The target is a ribosomal protein eL8/eL30/eS12/Gadd45 domain-containing protein from Bacillota.

Target sequence: MNKFYSLLGLGMKAGYLKSGEMGCEIAIKKRKCRLLIIASDASENTKSKFIKLTRRYGTKYIIYGDKTTLGSSIGKTLISTIAVCDENFSKAIVKLL

Starting minibinder sequence: SERLRELRRLLALIRSLMSFPAFARFAERVVEPNAGDPDVIRETRQFVRAVIASGDANRPPSL

Every statement about binding comes from a prediction of the interface, so structures and outcomes alike are computed, not measured.

The first mutant of the binder is L17F, and predicted affinity falls relative to the start. L17, in helix 1, lies against the target's A92, K95 and L96 and makes a backbone hydrogen bond to K95. The mutant has no reliable pose, so its contacts are unknown, but a rigid aromatic ring may fit this spot less well than leucine.

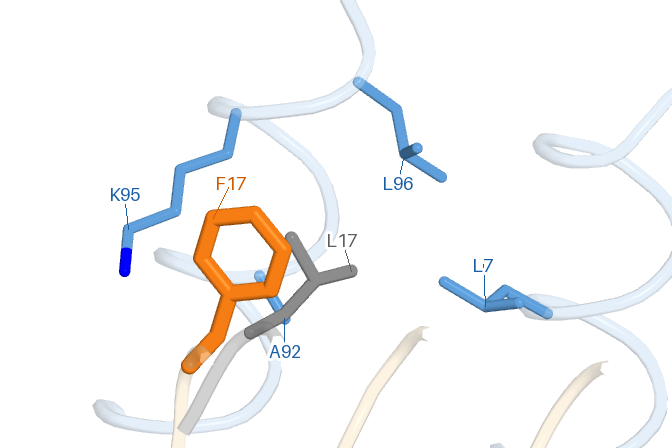
L17F is overlaid on the earlier design's pose, with the old side chain gray, the new one orange, and target residues L7, A92, K95 and L96 blue. Throughout, dashed lines are the polar contacts of just the one model drawn; the text counts only contacts that most of the models share.

R29T, in helix 2, is predicted to diminish binding. The arginine rests on the target's A14 and Y16 and donates a hydrogen bond to the A14 backbone. Threonine is probably too short to reach that far, although this mutant cannot be placed with confidence either.

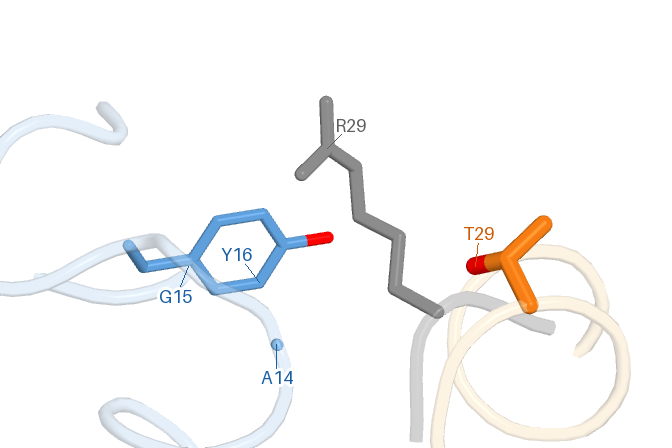
R29T is shown beside target residues A14, G15 and Y16.

With A22T, predicted affinity decreases. The binder's A22 sets its methyl group from helix 2 against the target's N88. No dependable pose emerges for threonine; its branched side chain might crowd that close approach, and it also suits a helix less well than alanine.

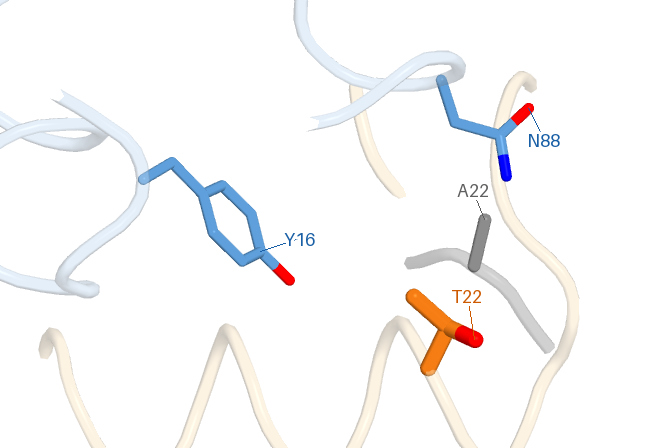
A22T appears with target residues Y16 and N88.

R25L is predicted to be damaging, so the starting design stays in place. R25, on helix 2, only grazes the target's Y16 and N88, and the leucine mutant's placement is uncertain. Such marginal contacts do not explain the loss.

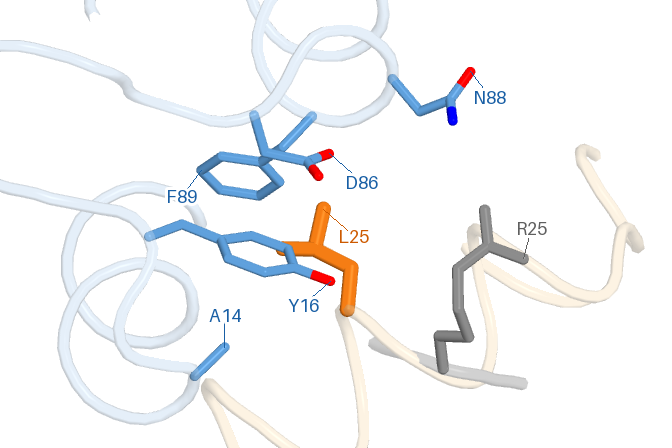
R25L is laid onto the earlier design's pose near target residues A14, Y16, D86, N88 and F89.

With L10Q, in helix 1, predicted affinity rises. The binder's leucine touches the target's S6 and L10, whereas the glutamine keeps only the contact with target L10. The contacts alone do not account for the gain, though a polar amide may be more comfortable than leucine near a serine hydroxyl. This mutant becomes the best design so far.

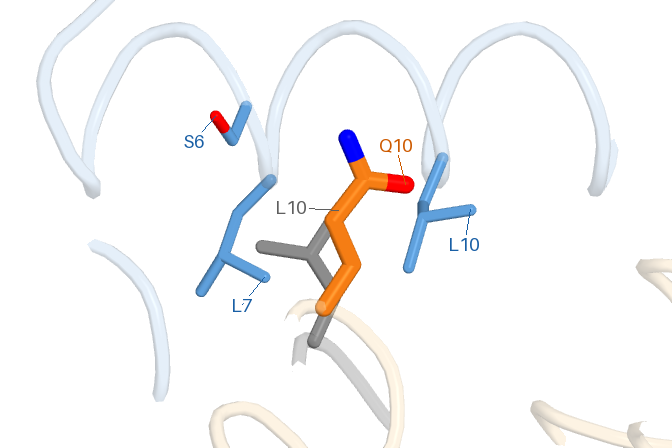
L10Q is drawn with target residues S6, L7 and L10.

On that background, R29V makes predicted affinity fall sharply. Valine has neither the length with which arginine covers the target's A14 and Y16 nor a side-chain donor for the A14 backbone. There is no trustworthy pose to inspect, but threonine and valine together suggest that a short, branched residue cannot do this arginine's job.

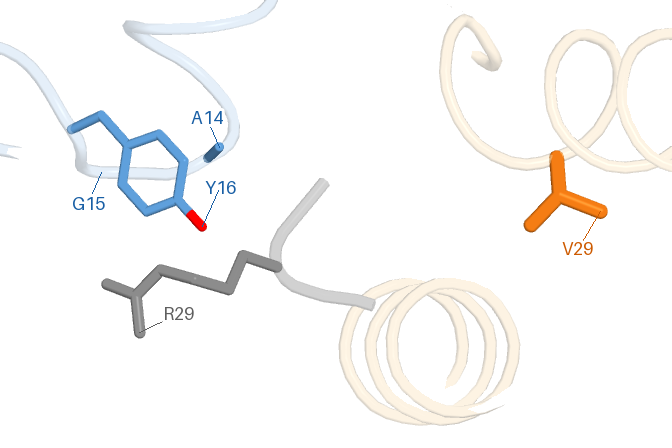
R29V is superimposed on the earlier design's pose beside target residues A14, G15 and Y16.

P33E is predicted to boost binding substantially. The proline in helix 2 has no consistent contact with the target, while the glutamate settles against the target's A14 and G15. Helix 1 gains as well: binder E6 hydrogen bonds to target S6, binder Q10 to the S6 backbone, and binder I14 meets target L10. Proline lacks the backbone NH that a regular helix uses, so replacing it plausibly lets both helices seat better. The change is carried forward with L10Q.

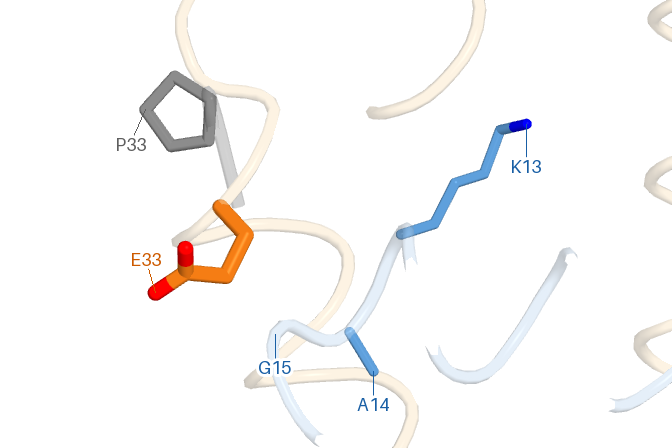
P33E is shown with target residues K13, A14 and G15.

Next door in helix 2, N34E decreases predicted affinity. The asparagine hydrogen bonds to the backbone of target K13, which the glutamate merely brushes. A carboxylate cannot donate a hydrogen bond as an amide does, and that may be the cost. Other contacts shift too: the bond from binder E6 to target S6 disappears, and binder R3 comes near the like charge of target K13.

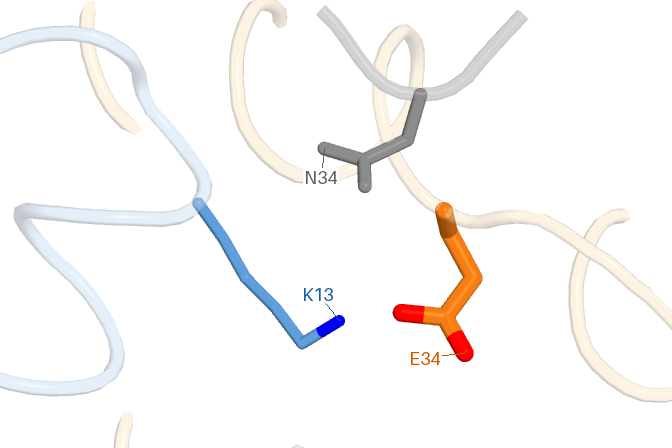
N34E is seen next to target residue K13.

Q10W is predicted to be strongly damaging. In the best design so far, Q10 hydrogen bonds to both the backbone and the side chain of target S6 and leans on target L10. Tryptophan spreads over the target's S6, G9, L10 and K13, but those bonds vanish, as does the one from binder E6. The broader coverage apparently cannot pay for putting a bulky ring in a partly polar site.

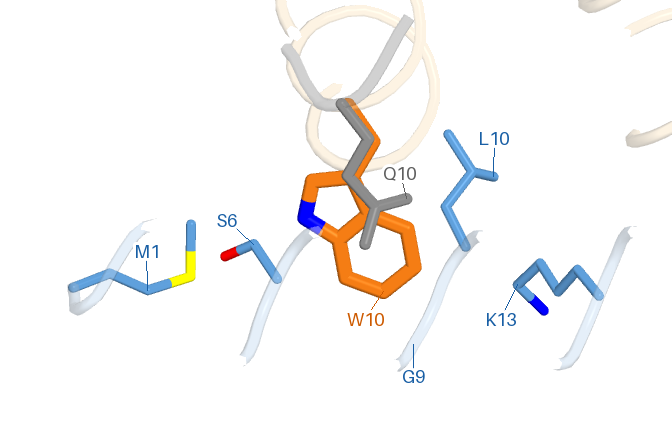
Q10W is displayed among target residues M1, S6, G9, L10 and K13.

For V30Y, predicted affinity falls. The valine in helix 2 contacts target A14; tyrosine extends to the target's L10 and K13 as well, while binder E33 loses touch with target G15. The larger ring may prop this part of the helix away from the target's loop.

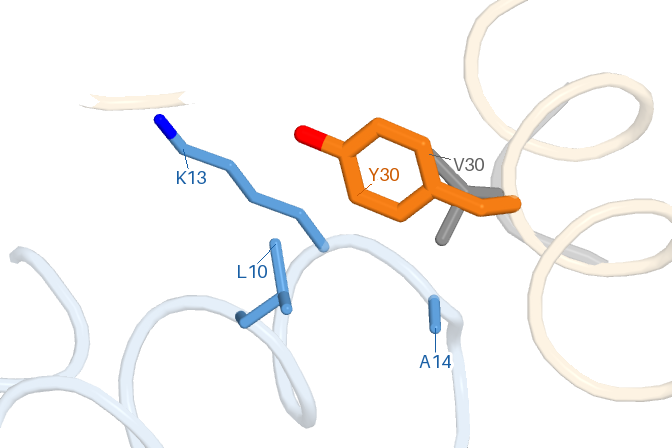
V30Y appears beside target residues L10, K13 and A14.

N34D is predicted to diminish binding greatly. Aspartate has nearly the shape of asparagine, yet it loses the hydrogen bond to the target's K13 backbone and hardly meets that residue. Binder R29 also loses its bond to the target's G15 backbone, and binder I14 and M18 give up some packing. Taken with N34E, this suggests that the neutral, hydrogen-donating amide is what matters here.

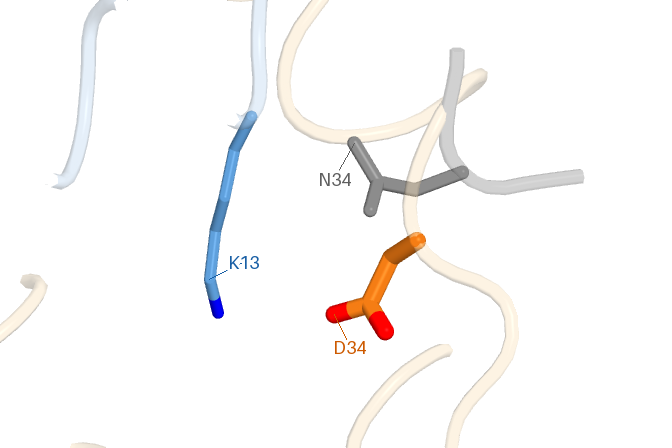
N34D is drawn alongside target residue K13.

With L11V, in helix 1, predicted affinity decreases steeply. The leucine only skims target L10, and valine makes no lasting contact, so the direct difference is small. Nearby, however, binder E6 loses its bond to target S6, and binder Q10 loses both its bond to the S6 backbone and its contact with target L10. The effect is probably indirect, perhaps because valine supports the helix less well.

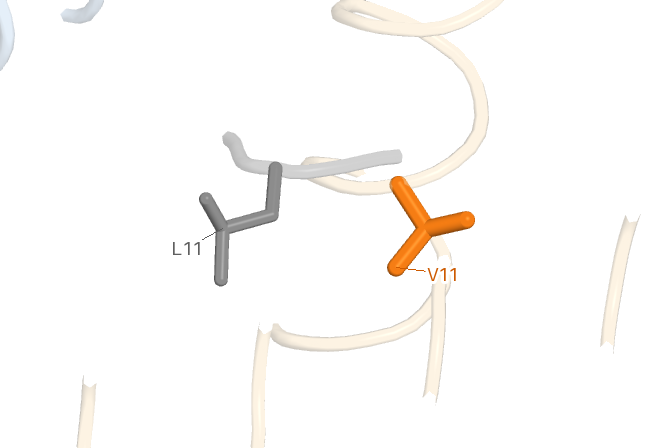
L11V is shown with the old binder laid onto the new pose and no target residue near enough to draw.

The double mutant L13Q+L17M brings a large fall in predicted affinity. In helix 1, binder L13 lies against the target's K3, L7 and L96, of which glutamine keeps only L7. Methionine at binder position 17 retains the target's A92 and L96 but loses the packing and backbone hydrogen bond with K95. Both changes thin out a largely hydrophobic patch, and their shares of the loss cannot be separated.

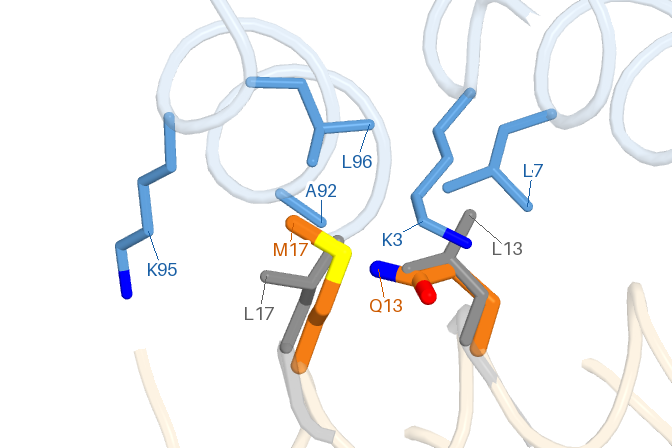
L13Q+L17M is pictured with target residues K3, L7, A92, K95 and L96.

L7R+R25K is predicted to be severely damaging. Binder L7, in helix 1, sits at the fringe of the target's L10 and K13; arginine presses against K13, bringing positive charges together. At binder position 25, lysine remains as peripheral as arginine, just reaching the target's Y16 and D86. Repulsion is a reasonable suspect, but neither change is tested alone.

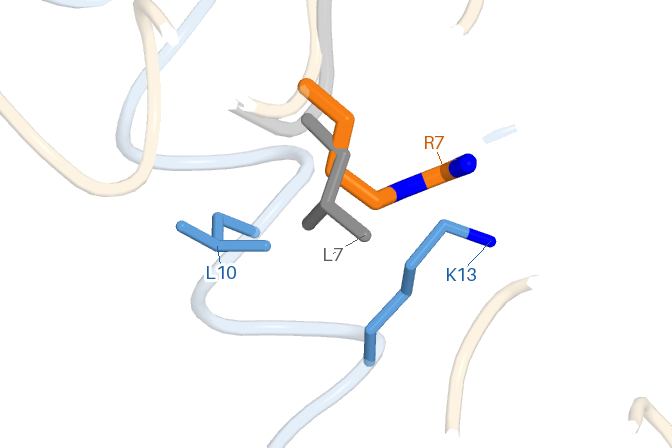
The L7R change is shown near target residues L10 and K13.

With F26L+L63A, predicted affinity increases. In helix 2, F26 contacts the target's L10, A14, Y16 and F89, and leucine keeps all but A14. The binder's terminal L63 scarcely reaches target K95, and alanine has no stable contact. Elsewhere, binder Q10 gains a hydrogen bond to target K13, while binder M18 leaves target A92. A smaller residue at position 26 may let the binder settle differently, but the credit belongs to the pair, and both changes join the best design so far.

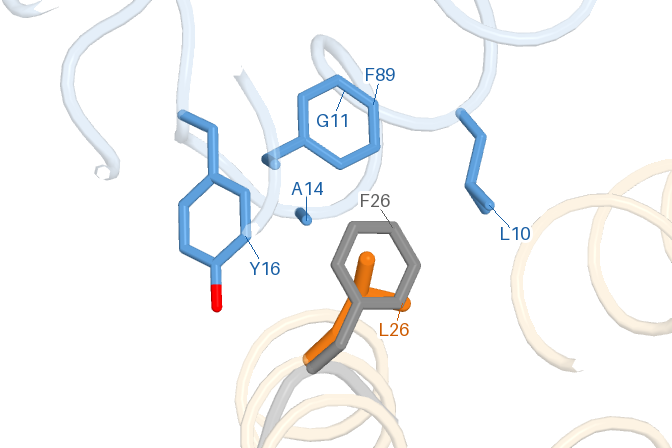
The F26L change is seen among target residues L10, G11, A14, Y16 and F89.

R9V is predicted to be tolerated, with essentially no change in binding. Neither residue at this helix 1 position engages the target consistently, which fits the neutral result. Binder M18 regains its contact with target A92 without evident benefit, and the change is not kept.

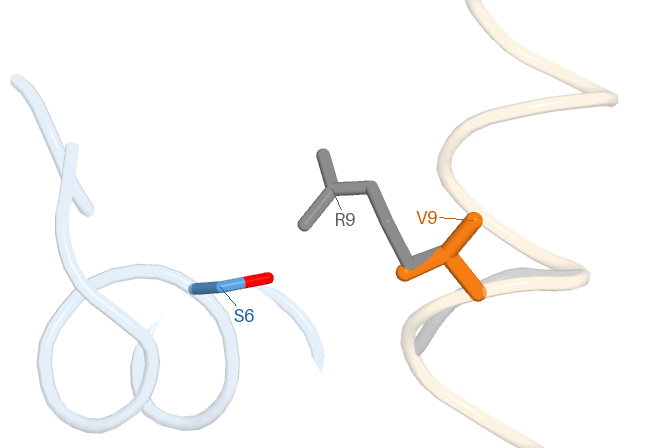
R9V is drawn with target residue S6.

Q10T leaves predicted affinity about the same. Glutamine hydrogen bonds to the target's S6 backbone and K13, whereas threonine nestles against the target's S6, L7 and L10. Binder L11 picks up target L10, while binder L17 and E33 lose the target's L96 and G15, respectively. The glutamine's particular bonds therefore seem replaceable when a compact polar residue fits instead. Q10 is retained.

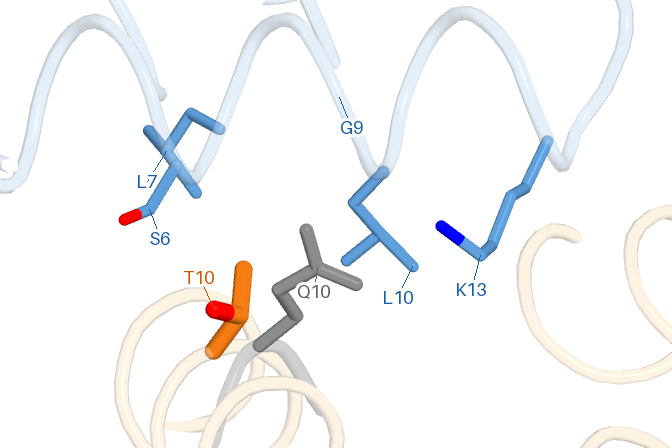
Q10T appears with target residues S6, L7, G9, L10 and K13.

For V30A+N34I, predicted affinity falls a long way. Alanine keeps only a faint touch where valine rests on target A14, and isoleucine gives up the hydrogen bond to the target's K13 backbone. Binder E33 gains target K13 but loses G15, and binder R29 loses its bond to the G15 backbone. This agrees with the other replacements of N34, although V30A may contribute.

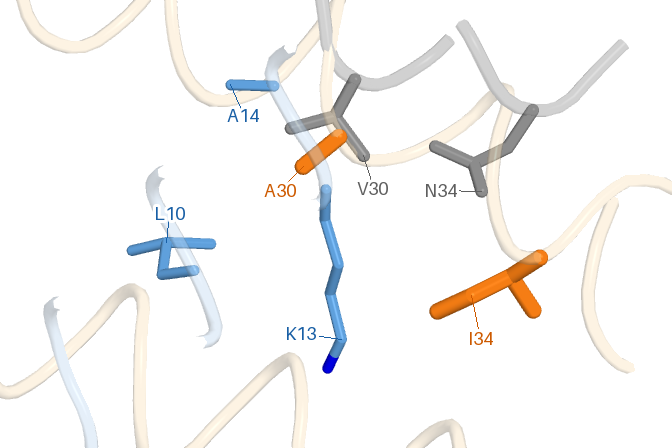
V30A+N34I is shown beside target residues L10, K13 and A14.

The best design overall is L10Q+F26L+P33E+L63A, with a confidently modelled interface and a predicted affinity far above that of the start.

Final sequence: SERLRELRRQLALIRSLMSFPAFARLAERVVEENAGDPDVIRETRQFVRAVIASGDANRPPSA

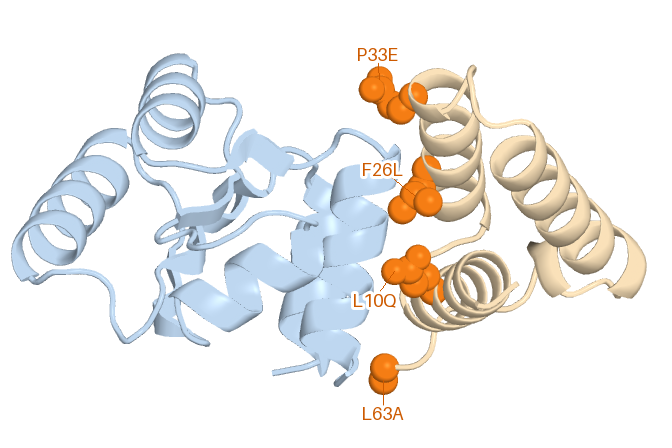
The whole final complex has the target in pale blue and the binder in pale orange, with side chains that differ from the start as orange spheres.

Against this target, the predictions favor a hydrophobic center of moderately sized side chains, bordered by hydrogen bonds to the target's backbone. From the binder's helix 1, L13 covers the target's K3 and L7, I14 covers L7, L10 and F89, and L17 covers A92, K95 and L96. Binder M18 and the small A22 lie against target N88, while binder L26 meets the target's L10, Y16 and F89. At binder position 10, a modest polar residue, glutamine or threonine, is preferred.

Along helix 2, the predictions favor side chains that hold the target's stretch from K13 to Y16. That means a long donor, arginine, at binder position 29 for the target's A14 and G15 backbone, a compact valine at 30, glutamate in place of proline at 33, and asparagine at 34 for the target's K13 backbone.

They disfavor aromatic bulk at binder positions 10, 17 and 30, short branched residues at 11, 22 and 29, and acids at 34. A positive charge beside target K13 is probably best avoided too. Even binder L11 and R25, which hardly meet the target, are worth keeping, and a larger side chain is a poor bargain if it costs the hydrogen bonds or packing around it.